Biochemist: This site mixes greasy strand side chains with charged groups and exposed backbone. How does a small helical binder cover the first while satisfying the rest?

The target is the ChsH2 rubredoxin-like zinc ribbon domain-containing protein from Candidatus Methanollivieraceae: MMNGGYCEHCGRIFYPERKYTCPYCGSNEMKRIKLPERGRIISYAVKKDKDVVTVVELSNGCRIIGVVKGDRIKRDVKIYKNEEGIIEILKEFDLLEY

The starting minibinder is: DEEEELLNAIAENFDDYRALLRFVRRKFGPKGLEIFMELFESIQKELEKIRDEDRKNGKDDKFRELIRAFVQVFLKEVERAKNQ

The predicted pose of the binder on its target:
Amino acid sequence: MMNGGYCEHCGRIFYPERKYTCPYCGSNEMKRIKLPERGRIISYAVKKDKDVVTVVELSNGCRIIGVVKGDRIKRDVKIYKNEEGIIEILKEFDLLEY
Amino acid sequence: DEEEELLNAIAENFDDYRALLRFVRRKFGPKGLEIFMELFESIQKELEKIRDEDRKNGKDDKFRELIRAFVQVFLKEVERAKNQ
Repeated sequence: MMNGGYCEHCGRIFYPERKYTCPYCGSNEMKRIKLPERGRIISYAVKKDKDVVTVVELSNGCRIIGVVKGDRIKRDVKIYKNEEGIIEILKEFDLLEY
Repeated sequence: DEEEELLNAIAENFDDYRALLRFVRRKFGPKGLEIFMELFESIQKELEKIRDEDRKNGKDDKFRELIRAFVQVFLKEVERAKNQ
């Protein structure tokens, strides 16, 4: 679902994917890659309205920003891209979670 | 302070990404620029949505609040990178 880029020249992984040039080195040698949907929160800051801005490190090492609504944050999260193209974090409340 | 300075730079240069990146490189060096690019682009659409919503009401307080939270995590990641 979520696609990022991989630069063959500098080896960087990034989101969102780019059409023309790598945002880090300017090379046009890039591949589209499918990003993992799972990651963990490695850093955060709390907004005044108690939503939390997080840095999520995906399982492939790519780091993205996600915003979590509410007051409960688990370290391990799943992400998805909504209809507006905004990254949302799913708090994992899977009933089969064991 | 660095938090307010970067917050203002992001808010004032939101539509001029290259100017914003020049500011970040100047203030935080090449490594700080890399961290900024890594993190900022994943939240740009949400920031744009919030800014548009604020503008409908003649405000910018939610837009700046989200920027502030982003700046706080960015500064934490810059500090973490210094300790590698």

Structural biologist: It lays its third and fourth helices against the strands and nearby loops. All structures and binding outcomes here are computed, with nothing measured at the bench.

Biochemist: Would Y17F with S42R mature the binder's affinity?

Structural biologist: No, predicted affinity erodes sharply, and no reliable pose emerges. Binder Tyr17 has no steady contact, whereas Ser42 nestles against target Tyr15 and Ile64 and hydrogen-bonds to the Ile65 backbone. Arginine probably crowds that spot, though the swaps aren't separated.

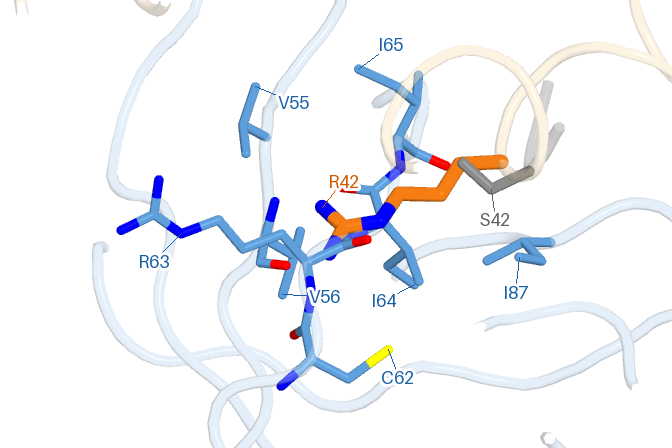
S42R overlaid on the earlier pose near target Arg63, Ile64 and Ile65, with the old side chain gray, the new orange and target residues blue. Only one of the repeated predictions is pictured each time, with dashes for its possible hydrogen bonds; the description keeps to bonds found in a majority of the models.

Biochemist: Does E65D strengthen the hold?

Structural biologist: Yes, predicted binding strengthens, making this the current lead. The shorter acid still meets target Lys47 and Lys48, losing its hydrogen bond to the Asp49 backbone, while binder Leu66 gains contact with Lys47. Aspartate may seat this loop better.

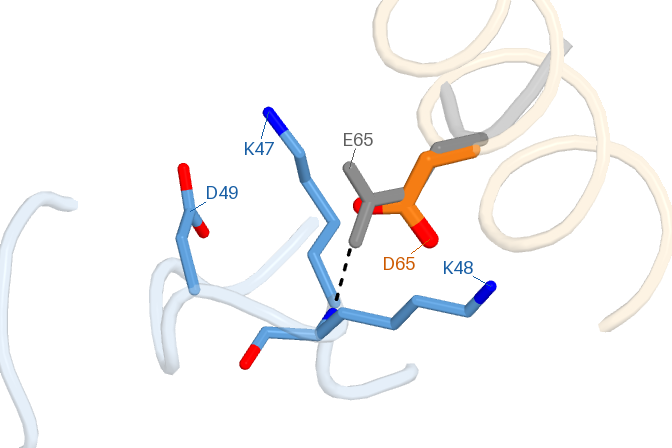
E65D beside target Lys47, Lys48 and Asp49.

Biochemist: How does I43H fare against that lead?

Structural biologist: Far worse in the prediction, with no dependable pose. Binder Ile43 rests on target Ile65, a greasy contact that a more polar ring may suit less well in this design.

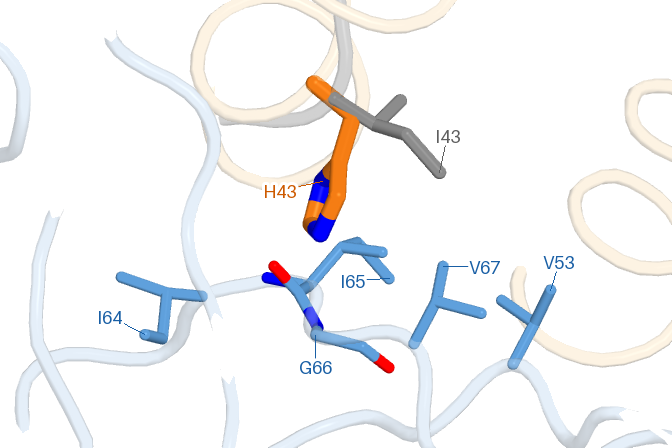
I43H overlaid on the earlier pose near target Val53, Ile65 and Val67.

Biochemist: Do K45A and E46Y compromise recognition?

Structural biologist: No, predicted recognition improves, and both carry forward. Binder Ala45 largely gives up the lysine's contact with target Gly85. Tyr46 keeps the glutamate's contacts with target Val67 and Ile86 and adds a hydrogen bond to Lys47. An aromatic ring with a polar tip plausibly suits that mixed patch, but the credit is shared.

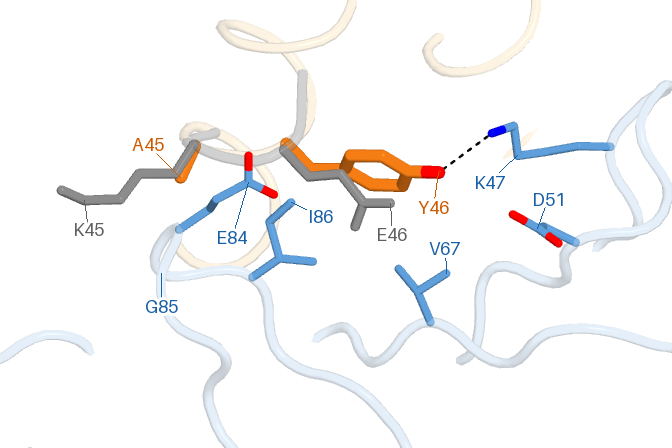
E46Y and K45A near target Lys47, Val67, Gly85 and Ile86.

Biochemist: Would E38Q tighten the grip?

Structural biologist: No, modelled binding stays roughly level, so the lead stands. Acid and amide both lean on target Arg63, suggesting the charge is dispensable.

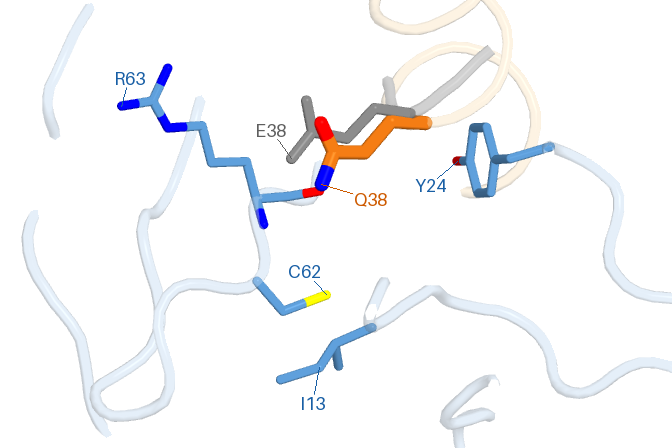
E38Q near target Tyr24 and Arg63.

Biochemist: Would E34R, L39I, K49Q and E77R together mature affinity?

Structural biologist: No, predicted affinity collapses, leaving no credible pose. Binder Glu34, Lys49 and Glu77 form salt bridges with target Arg12, Glu84 and Arg63, respectively. The swaps remove those pairings, bring arginines toward arginines and reshape Leu39's hydrophobic contact. Any could contribute.

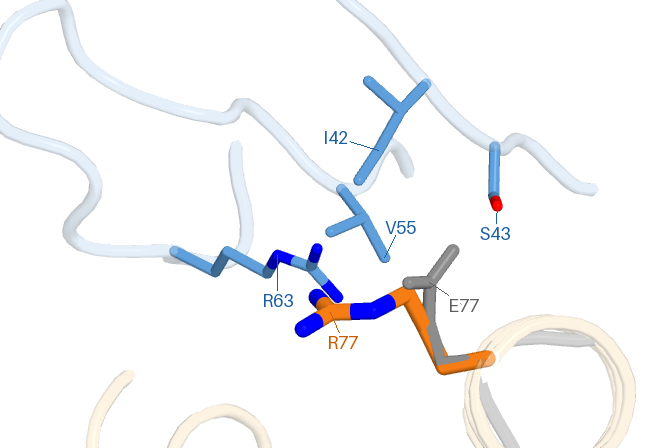
E77R overlaid on the earlier pose near target Ser43, Val55 and Arg63.

Biochemist: Do E34W and L39M strengthen the hold?

Structural biologist: No, predicted binding is much weaker, and the pose is uncertain. Tryptophan cannot replace the salt bridge to target Arg12, and methionine may fit less neatly than leucine against target Val55, Arg63 and Ile65.

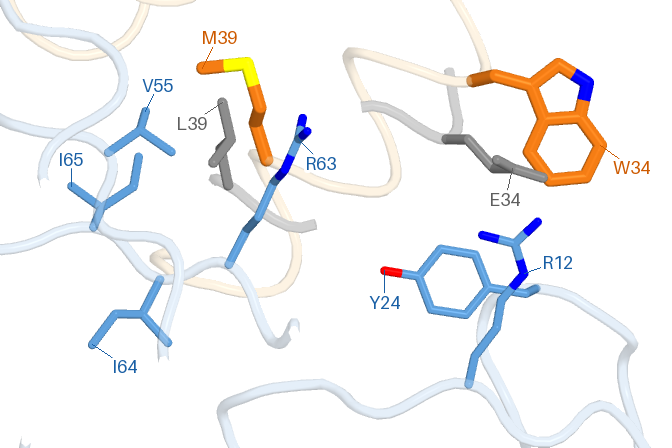
L39M and E34W with target Arg12, Tyr24, Val55, Arg63 and Ile65.

Biochemist: How does P30K with I43H fare?

Structural biologist: About equally in the model, so neither is kept. Binder position 30 makes no steady contact either way, and His43 rests on target Ile65 as isoleucine does. Histidine can apparently be accommodated in this background.

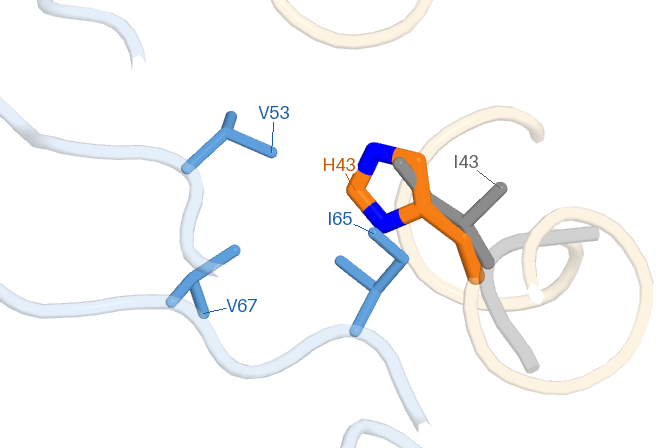
I43H near target Val53, Ile65 and Val67.

Biochemist: Does V73M compromise recognition?

Structural biologist: Yes, predicted recognition suffers badly. Binder Val73 sits against target Ser43, Tyr44, Ala45 and Val55. Methionine reaches toward Val53, Thr54 and Ile65, but binder Ala69, Gln72 and Lys76 lose packing contacts. The extra bulk may prop the helix away.

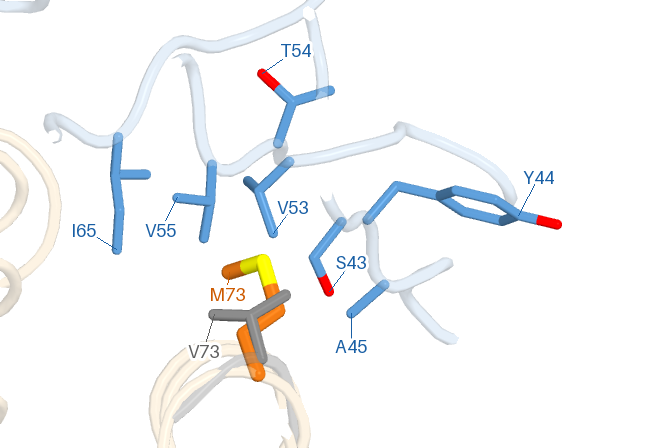
V73M among target Tyr44, Ala45, Val53, Val55 and Ile65.

Biochemist: Would I43H alone tighten the current lead's grip?

Structural biologist: No, predicted binding hardly moves, and the swap is dropped. Contact with target Ile65 persists, so Lys30 isn't needed for this tolerance. Perhaps the lead's Ala45 and Tyr46 cushion the change, but the contacts don't explain the earlier collapse.

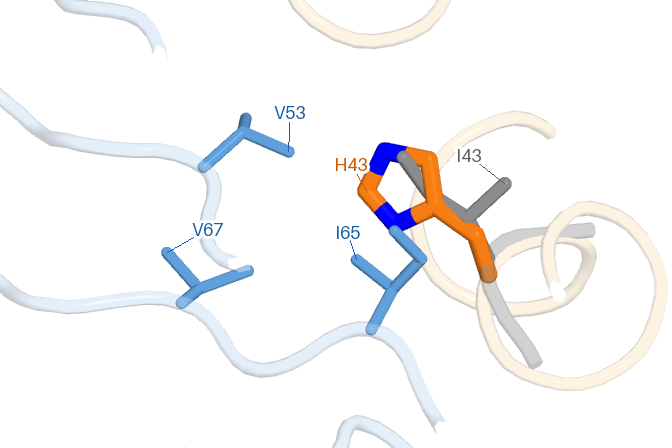
I43H beside target Ile65, with Val53 and Val67 nearby.

Biochemist: Would V73I mature affinity?

Structural biologist: No, predicted affinity erodes, though less than with methionine. Isoleucine also reaches target Val53, Thr54 and Ile65, while binder Gln72 and Lys76 lose packing on target Ala45 and Ser43. Even one added carbon seems too much.

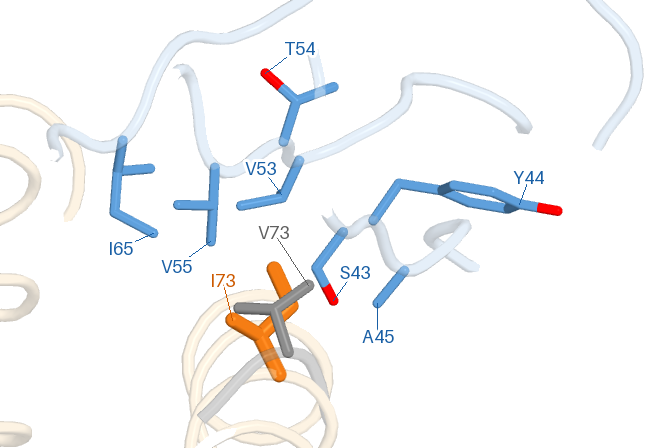
V73I among target Tyr44, Ala45, Val53, Thr54 and Ile65.

Biochemist: Do E34Q and R80D strengthen the hold?

Structural biologist: No, modelled binding weakens greatly. Binder Gln34 trades the salt bridge with target Arg12 for a hydrogen bond. Asp80 loses arginine's hydrogen bonds to target Ser43 and the Ile42 backbone. Those losses seem to outweigh removing a positive charge near target Arg63.

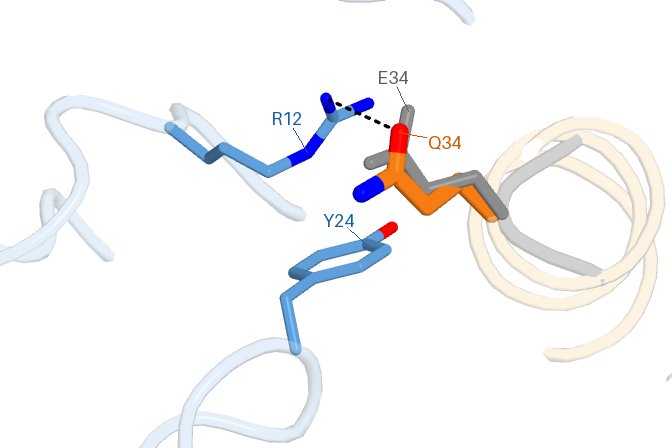
E34Q beside target Arg12 and Tyr24.

Biochemist: How does the combination of E38Q, D65G, A69S and R80K fare?

Structural biologist: Far worse, by prediction. Binder Lys80 preserves arginine's hydrogen bonds and Ser69 still touches target Val53, but Gln38 loosens from Arg63 and Gly65 releases Lys47 and Lys48. Binder Tyr46 also loses its hydrogen bond to Lys47. Letting go of that region is a plausible cause, though nothing isolates it.

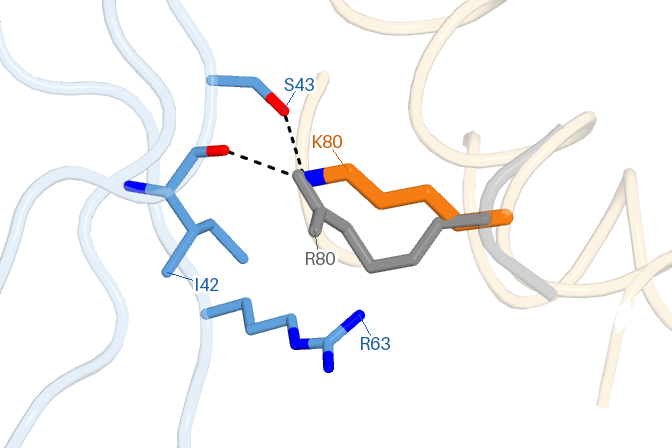
R80K near target Ile42, Ser43 and Arg63.

Biochemist: Do P30K, E34D, E38Q and L66G compromise recognition?

Structural biologist: No, predicted recognition improves, and this becomes the current lead. Binder Asp34 keeps the salt bridge to target Arg12, Gln38 stays on Arg63, and Lys30 only grazes Tyr24. Gly66 mostly withdraws from target Lys47, which binder Tyr46 now packs against, while Ile43 gains target Val53. The helices may settle better, but no single swap earns the credit.

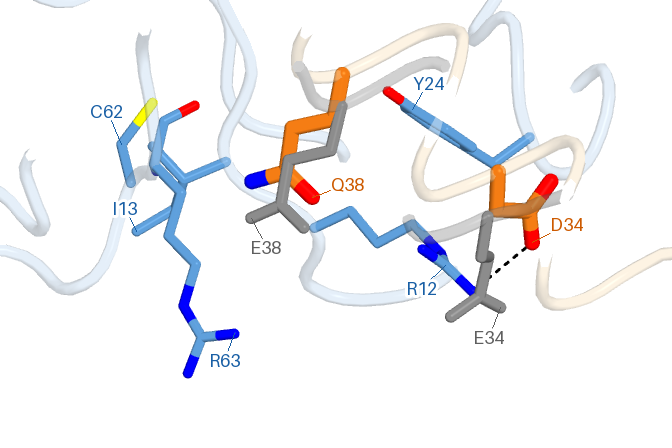
E38Q and E34D near target Arg12, Tyr24 and Arg63.

Biochemist: Would M37Y, L39M, I43R and Q72E tighten the grip?

Structural biologist: No, the predicted grip weakens drastically, with no trustworthy pose. The original residues cover target Tyr24, Val55, Ile65 and Ala45. Arg43 would push a charge against target Val53 and Ile65, a likely penalty, although the other swaps may matter too.

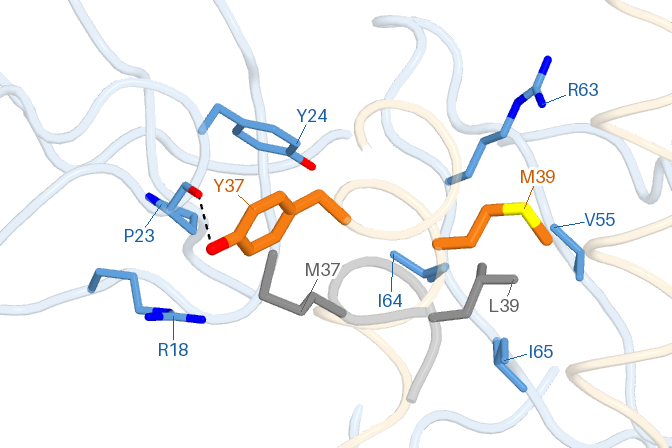
L39M and M37Y near target Tyr24, Val55, Arg63 and Ile65.

Biochemist: Would S42Y mature affinity?

Structural biologist: No, predicted affinity falls steeply. Tyrosine retains serine's packing partners and reaches target Ile87, but loses the hydrogen bond to the Ile65 backbone. Together with the arginine variant, this suggests a need for a small hydrogen-bonding side chain.

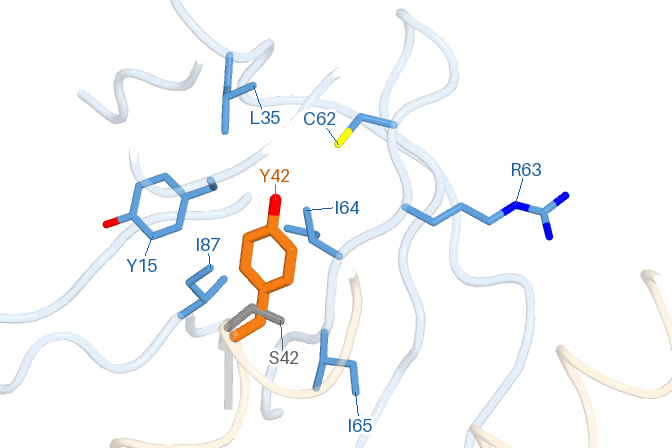
S42Y among target Tyr15, Ile64, Ile65 and Ile87.

Biochemist: Which design comes out best overall?

Structural biologist: The one carrying P30K, E34D, E38Q, K45A, E46Y, E65D and L66G. It is predicted to bind far better than the start, with a confidently modelled interface.

Its sequence is: DEEEELLNAIAENFDDYRALLRFVRRKFGKKGLDIFMQLFESIQAYLEKIRDEDRKNGKDDKFRDGIRAFVQVFLKEVERAKNQ

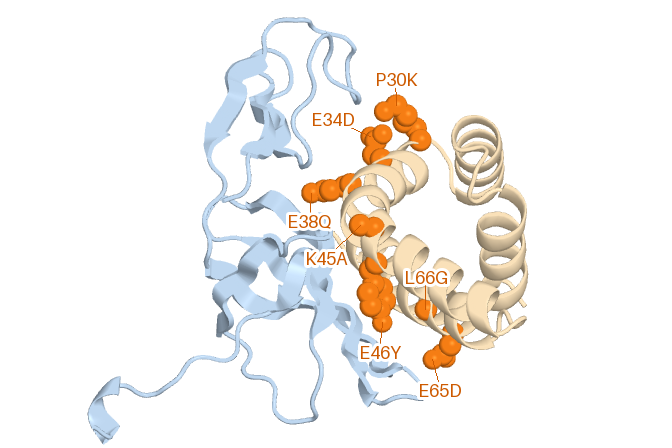
The final complex, with the target pale blue, the binder pale orange and side chains that differ from the start as orange spheres.

Biochemist: So what does this target want from a binder?

Structural biologist: The predictions favor a closely fitted hydrophobic center, with binder Leu39, Ile43, Phe70 and Val73 covering target Val53, Val55 and Ile65. The clearest preferences, from single swaps, are serine at binder position 42 to bond with the target backbone, compact valine at 73, and aspartate over glutamate at 65.

Combined swaps more tentatively favor binder Tyr46 across target Lys47, Val67 and Ile86, acids at 34 and 77 facing target Arg12 and Arg63, Lys49 facing target Glu84, and a long hydrogen-bond donor at 80. Avoid extra bulk at binder positions 42 and 73, charge in the greasy center, and broken salt bridges around the rim.